Antibody Fv variants against a Streptomycetaceae GntR-type domain

The starting design was an antibody Fv modelled against an HTH gntR-type domain-containing protein from Streptomycetaceae. It sat across a target loop and the neighbouring helices and strands, making contact through both chains.

Target sequence: MNIDRSVPVWPQVADELRRRLDAGRYAAGERFPGTVDIAAEFKVSQSTAQKAVVALRKEGLLYTVLGQGSFVAEK

Starting design: VH: QVQLVQSGAEVKKPGASVKVSCKAFGYTFTKYDIHWVRQAPGQGLEWVGNIVPFNGVSNYAQKFQGRVTMTRDTSISTAYMELSRLRSDDTAVYYCARIALPGYSLDIWGQGTMVTVSS VL: DIQMTQSPSSVSASVGDRVTIACRASESIPISLNWYQQRPGKAPQLLIYAASNLQSGVPSRFSGSGSGTDFTLTINSLQPEDFATYYCQQSLLKPFTFGGGTKLEIK

This is the structural model for those sequences.
Amino acid sequence: MNIDRSVPVWPQVADELRRRLDAGRYAAGERFPGTVDIAAEFKVSQSTAQKAVVALRKEGLLYTVLGQGSFVAEK
Amino acid sequence: QVQLVQSGAEVKKPGASVKVSCKAFGYTFTKYDIHWVRQAPGQGLEWVGNIVPFNGVSNYAQKFQGRVTMTRDTSISTAYMELSRLRSDDTAVYYCARIALPGYSLDIWGQGTMVTVSS
Amino acid sequence: DIQMTQSPSSVSASVGDRVTIACRASESIPISLNWYQQRPGKAPQLLIYAASNLQSGVPSRFSGSGSGTDFTLTINSLQPEDFATYYCQQSLLKPFTFGGGTKLEIK
Repeated sequence: MNIDRSVPVWPQVADELRRRLDAGRYAAGERFPGTVDIAAEFKVSQSTAQKAVVALRKEGLLYTVLGQGSFVAEK
Repeated sequence: QVQLVQSGAEVKKPGASVKVSCKAFGYTFTKYDIHWVRQAPGQGLEWVGNIVPFNGVSNYAQKFQGRVTMTRDTSISTAYMELSRLRSDDTAVYYCARIALPGYSLDIWGQGTMVTVSS
Repeated sequence: DIQMTQSPSSVSASVGDRVTIACRASESIPISLNWYQQRPGKAPQLLIYAASNLQSGVPSRFSGSGSGTDFTLTINSLQPEDFATYYCQQSLLKPFTFGGGTKLEIK
């Protein structure tokens, strides 16, 4: 993944995560990677990964189950 | 140690059903999704479907829709795949594997279960 | 479905050699590509995830590269335990599909 670090990073991470949801990697109810997983894969800070996840959650694409992590929302 | 242990080999006639089990050890079963992949003798790998142990949601490759059912029993950390109306081209080793969220990759595999379908 | 084409289908090499295996996707899959090793009679094992990330416990002589449609697995300085079949696999969309495999044999 080529991230342009001369501009804000977290929107680029969020865009890639949206593309993965749209492409069909995940169905509704499936587990979605958390902040630590995203930070590791994209090689970004956990705060950057968290901003991306929060954005997707605000858009209604993900939901959180306490103690279990993030899941893909129904449309 | 993290591992997936599958049930033993099965010999079936065409038209029968088979149910393969996959028991998880060494990790929290509900925290990782389980995928099923098969390999016909001398052939490559083919994705069959997956199940989410936390909530029981399952997804199947279109070619298996209507013939495959994936279930789980969280009390014994075990996933199941049942394939019905067997035919000779269902002869394969059936693997369960755990999905790792980075890369959406299969990081732990069971040892495989040979299912032979012959008349 | 996204089709994955591996080349070569087999390769003969000696211990100490460098081997390169190619994988091509029928459509763009950015970095959604994983590599597996399968020894005879054994289950596959994850080597590389997301095109270039080495799985924990995998020797550093293995490396992956590429993005989009063209990907490469490289093994530097082959060891006796590396003689196996290698599969690429796309994880962009279901059904997840595998390449046909590359059998690496001792010369």

All structures and outcomes here were computed rather than measured, so every effect on binding is a prediction. Binder residues carry H: or L: for the heavy or light chain, target residues have no prefix, and numbering runs sequentially along each chain.

The target loop from G24 to P33 lay at the centre of the site. H:N50, H:N59, H:V52 and L:K94 surrounded E30, while H:Y104, L:S32 and the backbones of L:S91 and L:L92 held R25. CDR-H1 hydrogen-bonded to R31, H:F54 rested on V65, Q68 and F71, and CDR-H3 reached the helix bearing D37 and E41. Each mutant was made from, and compared with, the best design at that point, called the baseline.

H:K31G improved the modelled interface. The lysine had hydrogen-bonded to the backbone of G67. Glycine gave that up but kept the main-chain bond to R31, and new hydrogen bonds joined H:Y104 to E30 and L:K94 to G24. Removing a positive charge near R31 may have helped. This mutant became the baseline.

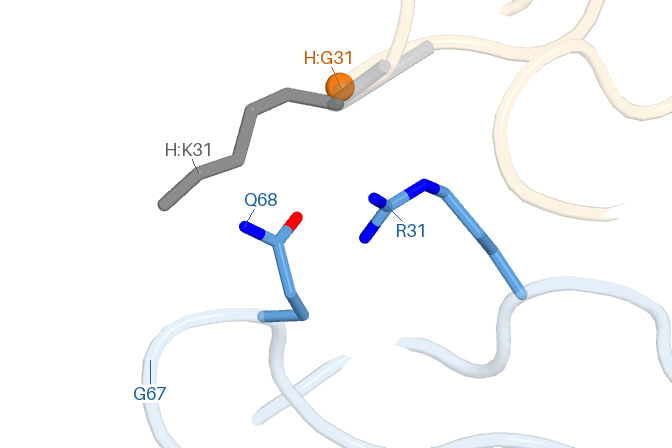
H:K31G beside R31, G67 and Q68, with the old side chain in gray, the new one in orange and target residues in blue. Only one of the repeated predictions is pictured each time, with dashes for its possible hydrogen bonds; some don't hold up in repeat predictions, and the text doesn't count them.

H:T30N, H:F54V and H:Y104G together were predicted to be strongly deleterious. The mutant could not be placed reliably, so its contacts were unknown. In the baseline, the H:T30 backbone had bonded to R31, H:F54 had covered the patch around F71, and H:Y104 had lain against R25 and Y26 while bonding to E30. Losing both aromatic rings was a plausible cause, though no replacement was isolated.

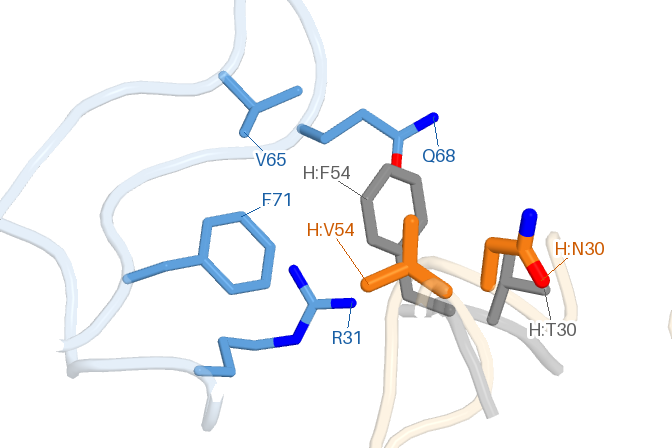
H:F54V and H:T30N with target residues R31, V65, Q68 and F71.

The mutant carrying H:G103Q and L:K94H was much less likely to bind, by the model, and had no dependable binding orientation. The glycine backbone had bonded to E41, and the lysine had linked the G24 and R25 backbone to a salt bridge with E30. Histidine, shorter and mostly uncharged, would probably lose that bridge, and glutamine may have crowded CDR-H3.

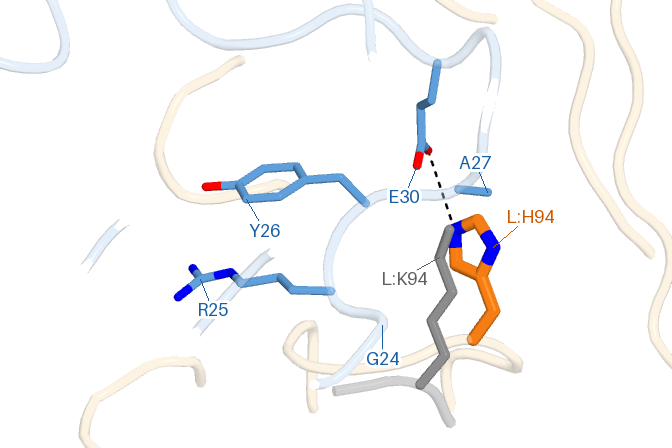
L:K94H shown with G24, R25, Y26, A27 and E30 of the target.

Combining H:V52N with L:S91D was expected to reduce affinity sharply. No trustworthy complex emerged. Valine had provided a nonpolar surface against E30, and serine had bonded to R25 through both backbone and side chain. An aspartate near an arginine might look attractive, but burying extra polar groups is costly unless their geometry fits, and either replacement could have paid that cost.

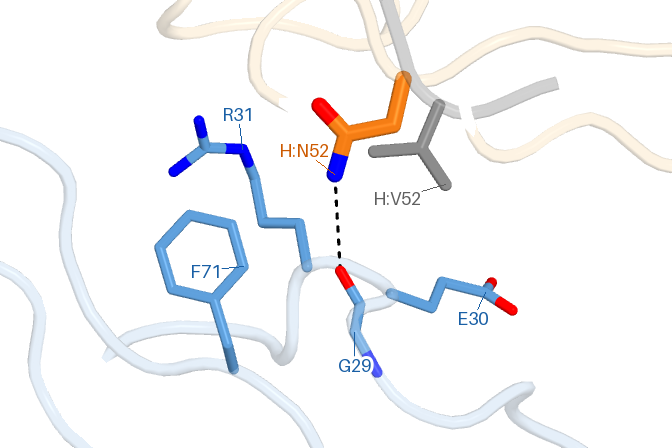
H:V52N among target residues G29, E30, R31 and F71.

H:V52N paired with H:N59F was also predicted to be highly deleterious, again leaving the binding mode uncertain. Both original residues had contacted E30, and phenylalanine could not supply the hydrogen bond that H:N59 had made. This suggested that the surroundings of E30 were sensitive, although H:V52N was never assessed alone.

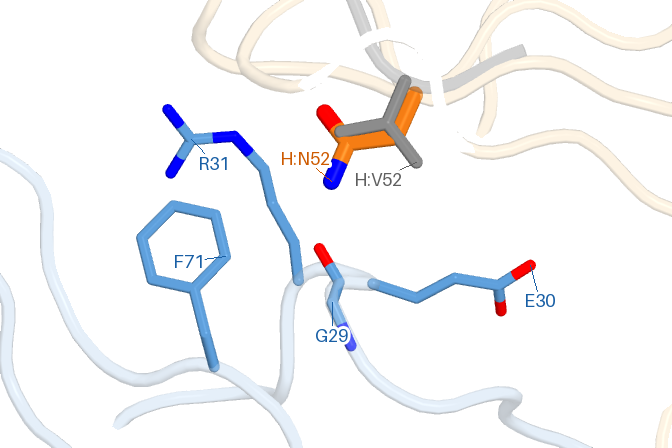
H:V52N near G29, E30, R31 and F71, with the mutant laid onto the baseline's pose.

With H:P102L and L:L92D, the modelled interface improved greatly. Proline had touched D37, whereas leucine lay against A40 and E41, further along the helix. L:D92 traded nonpolar contact with A23 for a salt bridge to R19 and kept its backbone bond to R25. These gains apparently outweighed the nearby like charge of E16 and the loss of the bond from H:G103 to E41. H:L101 also shifted from D37 toward F32. Both replacements were carried forward, with their separate contributions unresolved.

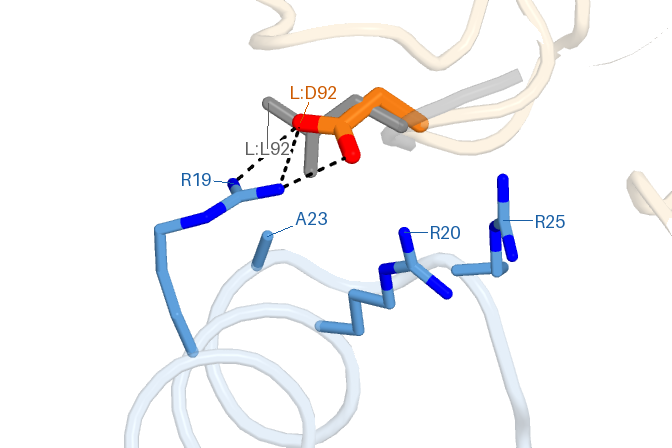
L:L92D alongside target residues R19, R20, A23 and R25.

H:L101G, L:S91N and L:L93A were jointly expected to enhance affinity. H:L101 had rested on R31, F32 and P33, and L:L93 on G24, but their smaller successors only grazed the target. L:N91 kept the backbone bond to R25 without the serine's side-chain bond, and H:D33 lost its packing against R31. These thinner contacts did not readily explain the gain, although H:L102 now reached D37 as well, perhaps because the loop could settle differently. All three entered the baseline.

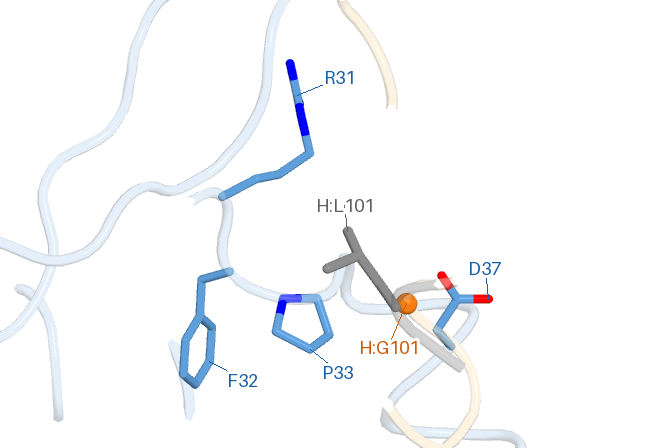
H:L101G with R31, F32, P33 and D37 of the target.

The modelled interface deteriorated with L:N91Q and L:A93V. Glutamine preserved the backbone bond to R25 and valine added contact with A23, but H:G103 lost its own backbone bond to R25. The larger side chains may have disturbed the fit around that arginine, and neither was kept.

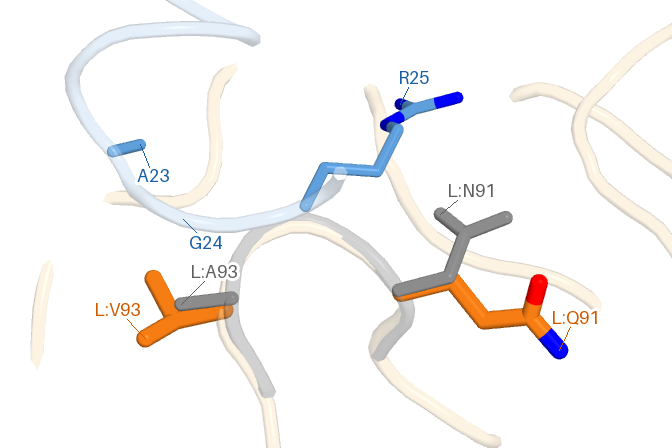
L:A93V and L:N91Q next to target residues A23, G24 and R25.

H:T30Q was predicted to be neutral, and the baseline stayed as it was. Threonine and glutamine both bonded to R31 through the main chain, which probably explained why the side chain mattered little.

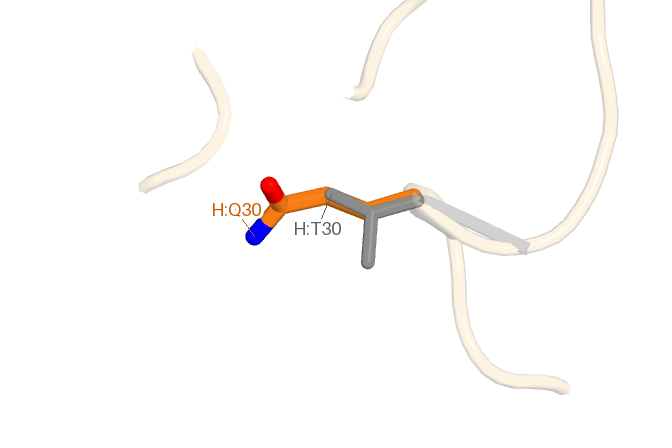
H:T30Q, with no target residue close enough to be drawn.

H:G31W left the expected affinity about the same and was not adopted. Tryptophan retained the backbone bond to R31 and added no contact. Since so large a residue was tolerated, the earlier benefit of glycine seemed to come from removing lysine rather than from small size.

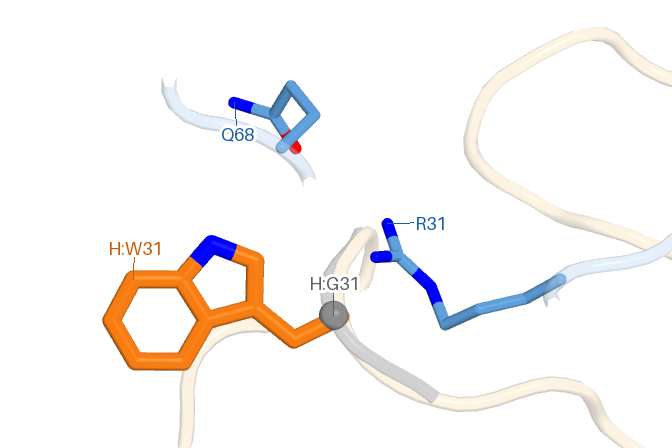
H:G31W with target residues R31 and Q68.

H:D33H with H:G101H made the Fv far less likely to bind, by the model. H:D33 had bonded to the R31 backbone, while histidine there bonded to E30 and pressed against E30 and R31. H:H101 bonded to and lay against D37, which glycine had only brushed. However, hydrogen bonds from H:T30 to R31, L:N53 to K43 and L:K94 to R25 disappeared. The added bulk may have shifted the whole Fv, and losing a negative charge near R31 could also have hurt.

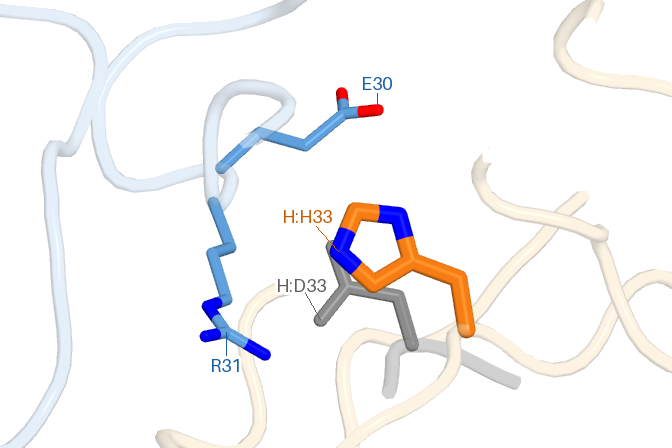
H:D33H beside E30 and R31 of the target.

The combination of H:G101S, H:L102P and L:N91S was predicted to be deleterious. The serines added hydrogen bonds to D37 and R25, respectively, but proline scarcely reached D37, where leucine had spanned D37, A40 and E41. H:D33 lost its bond to R31 and sat near the like charge of E30, while H:G103 let go of R25 and L:A50 of E41. The new bonds seemingly could not offset a looser hold on the helix and loop.

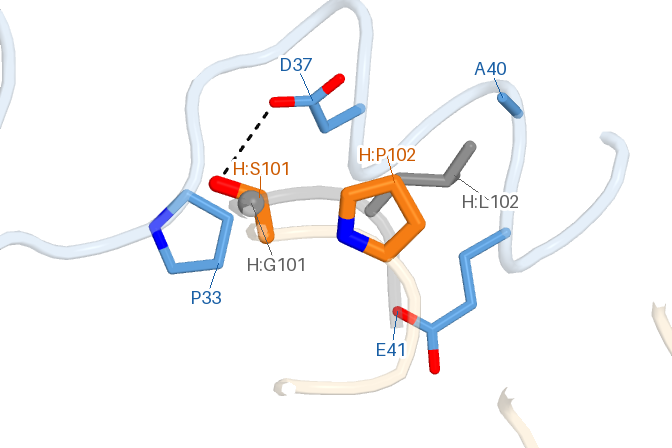
H:G101S and H:L102P with target residues P33, D37, A40 and E41.

H:G103I, L:I31V and L:A50Y caused the modelled interface to deteriorate severely. Isoleucine at H:103 made no lasting contact in place of the glycine's backbone bond to R25, and the shorter valine largely withdrew from M1. Tyrosine kept the contact with E41 and bonded to both R25 and E41, yet H:G31 and H:D33 lost their bonds to R31, and H:L102 left A40. Crowding near R25 and E41 was one possible explanation.

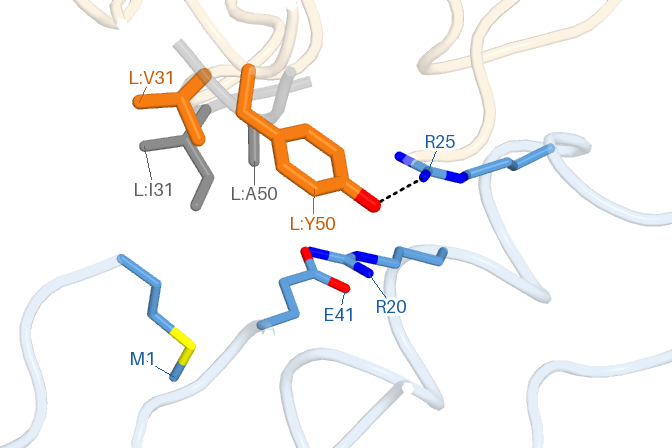
L:A50Y and L:I31V shown with M1, R20, R25 and E41 of the target.

Introducing H:L102P and L:D92Y was expected to reduce affinity. Proline contacted only D37, and tyrosine exchanged the R19 salt bridge for contact with A23 while keeping the backbone bond to R25. L:P30 also lost R19, although H:G103 regained its bond to E41. The pattern resembled the earlier one with proline and leucine at these positions, supporting the joint value of H:L102 and L:D92.

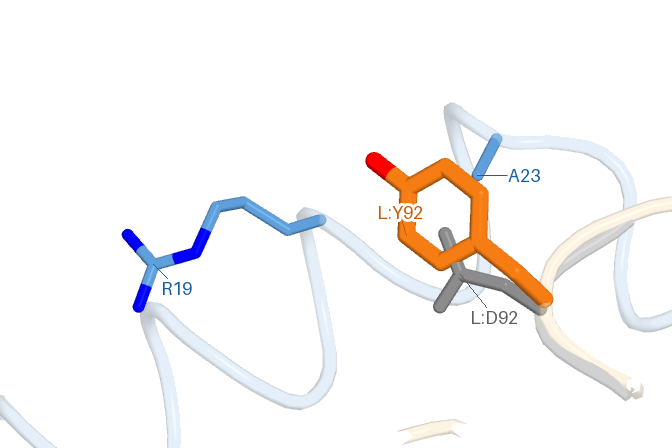
L:D92Y near target residues R19 and A23.

By the model, the H:G31L and H:N50Y mutant was much less likely to bind. Leucine kept the backbone bond to R31 and added contact with Q68. Tyrosine bonded to E30 as asparagine had, but also leaned on it. H:N59 lost its bond to E30, and H:D33 lost its bond to R31 and came near the E30 carboxylate. Given that H:31 had accepted tryptophan, crowding by the tyrosine seemed the likelier cause, though it was not isolated.

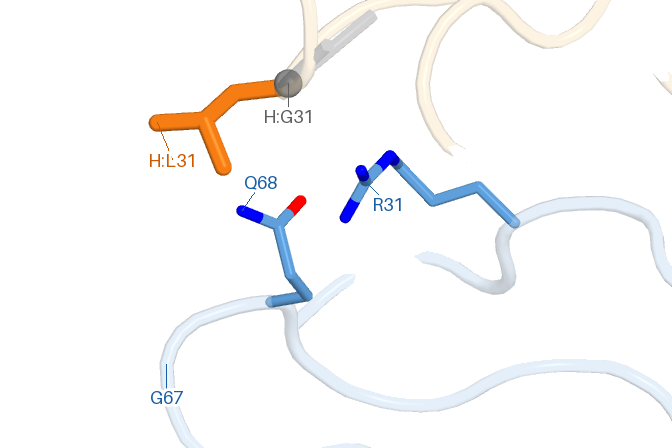
H:G31L with R31, G67 and Q68 of the target.

H:Y32F, L:N91F and L:F96R were predicted to be strongly deleterious as a set. Either ring at H:32 made only marginal contact with R31. L:F91 kept its backbone bond to R25 and added packing there, while L:R96 replaced aromatic contact with R25 by a bond to its backbone. L:D92 gained a salt bridge to R25, but H:G103 lost R25, H:D33 lost R31 and H:L102 lost E41. Extra bulk and positive charge beside R25 may have unsettled the site.

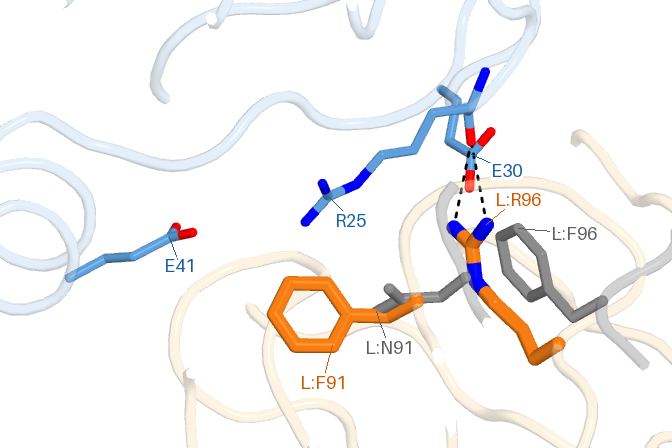
L:N91F and L:F96R among target residues R25, E30 and E41.

The best design of the series carried H:K31G, H:L101G, H:P102L, L:S91N, L:L92D and L:L93A. Its interface was modelled with confidence, and it was predicted to be far more likely to bind than the starting design.

Final design: VH: QVQLVQSGAEVKKPGASVKVSCKAFGYTFTGYDIHWVRQAPGQGLEWVGNIVPFNGVSNYAQKFQGRVTMTRDTSISTAYMELSRLRSDDTAVYYCARIAGLGYSLDIWGQGTMVTVSS VL: DIQMTQSPSSVSASVGDRVTIACRASESIPISLNWYQQRPGKAPQLLIYAASNLQSGVPSRFSGSGSGTDFTLTINSLQPEDFATYYCQQNDAKPFTFGGGTKLEIK

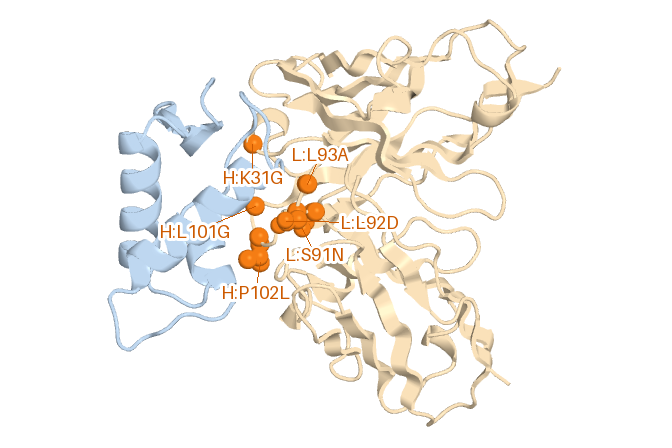
The whole final complex, with the target in pale blue, the binder in pale orange and side chains that differ from the start as orange spheres.

Overall, the predictions favored a binder that held R25 and E30 closely without crowding them. Around E30, that meant compact hydrogen-bonding side chains at H:N50 and H:N59, a small nonpolar one at H:V52 and a positive charge at L:K94. Around R25, it meant aromatic rings at H:Y104 and L:F96, with backbone bonds from H:G103, L:N91 and L:D92. H:D33 held the R31 backbone, and the ring of H:F54 covered V65, Q68 and F71. The largest predicted gain came from pairing an aliphatic side chain at H:102, against the D37 to E41 helix, with an acidic one at L:92, facing R19.

The preferred combinations also had small residues at H:101, H:103 and L:93. H:30 and H:31 worked through their backbones and allowed some variety, though lysine at H:31 was less favorable. The predictions argued against removing the aromatic contacts or salt bridges, returning proline to H:102, or adding bulk at H:33, H:50, L:50 or L:91. Most of this evidence came from combined replacements, so it applied more firmly to groups than to single positions. Repeatedly, mutants that gained a local contact while losing established bonds to R25, E30 or R31 were predicted to bind less well.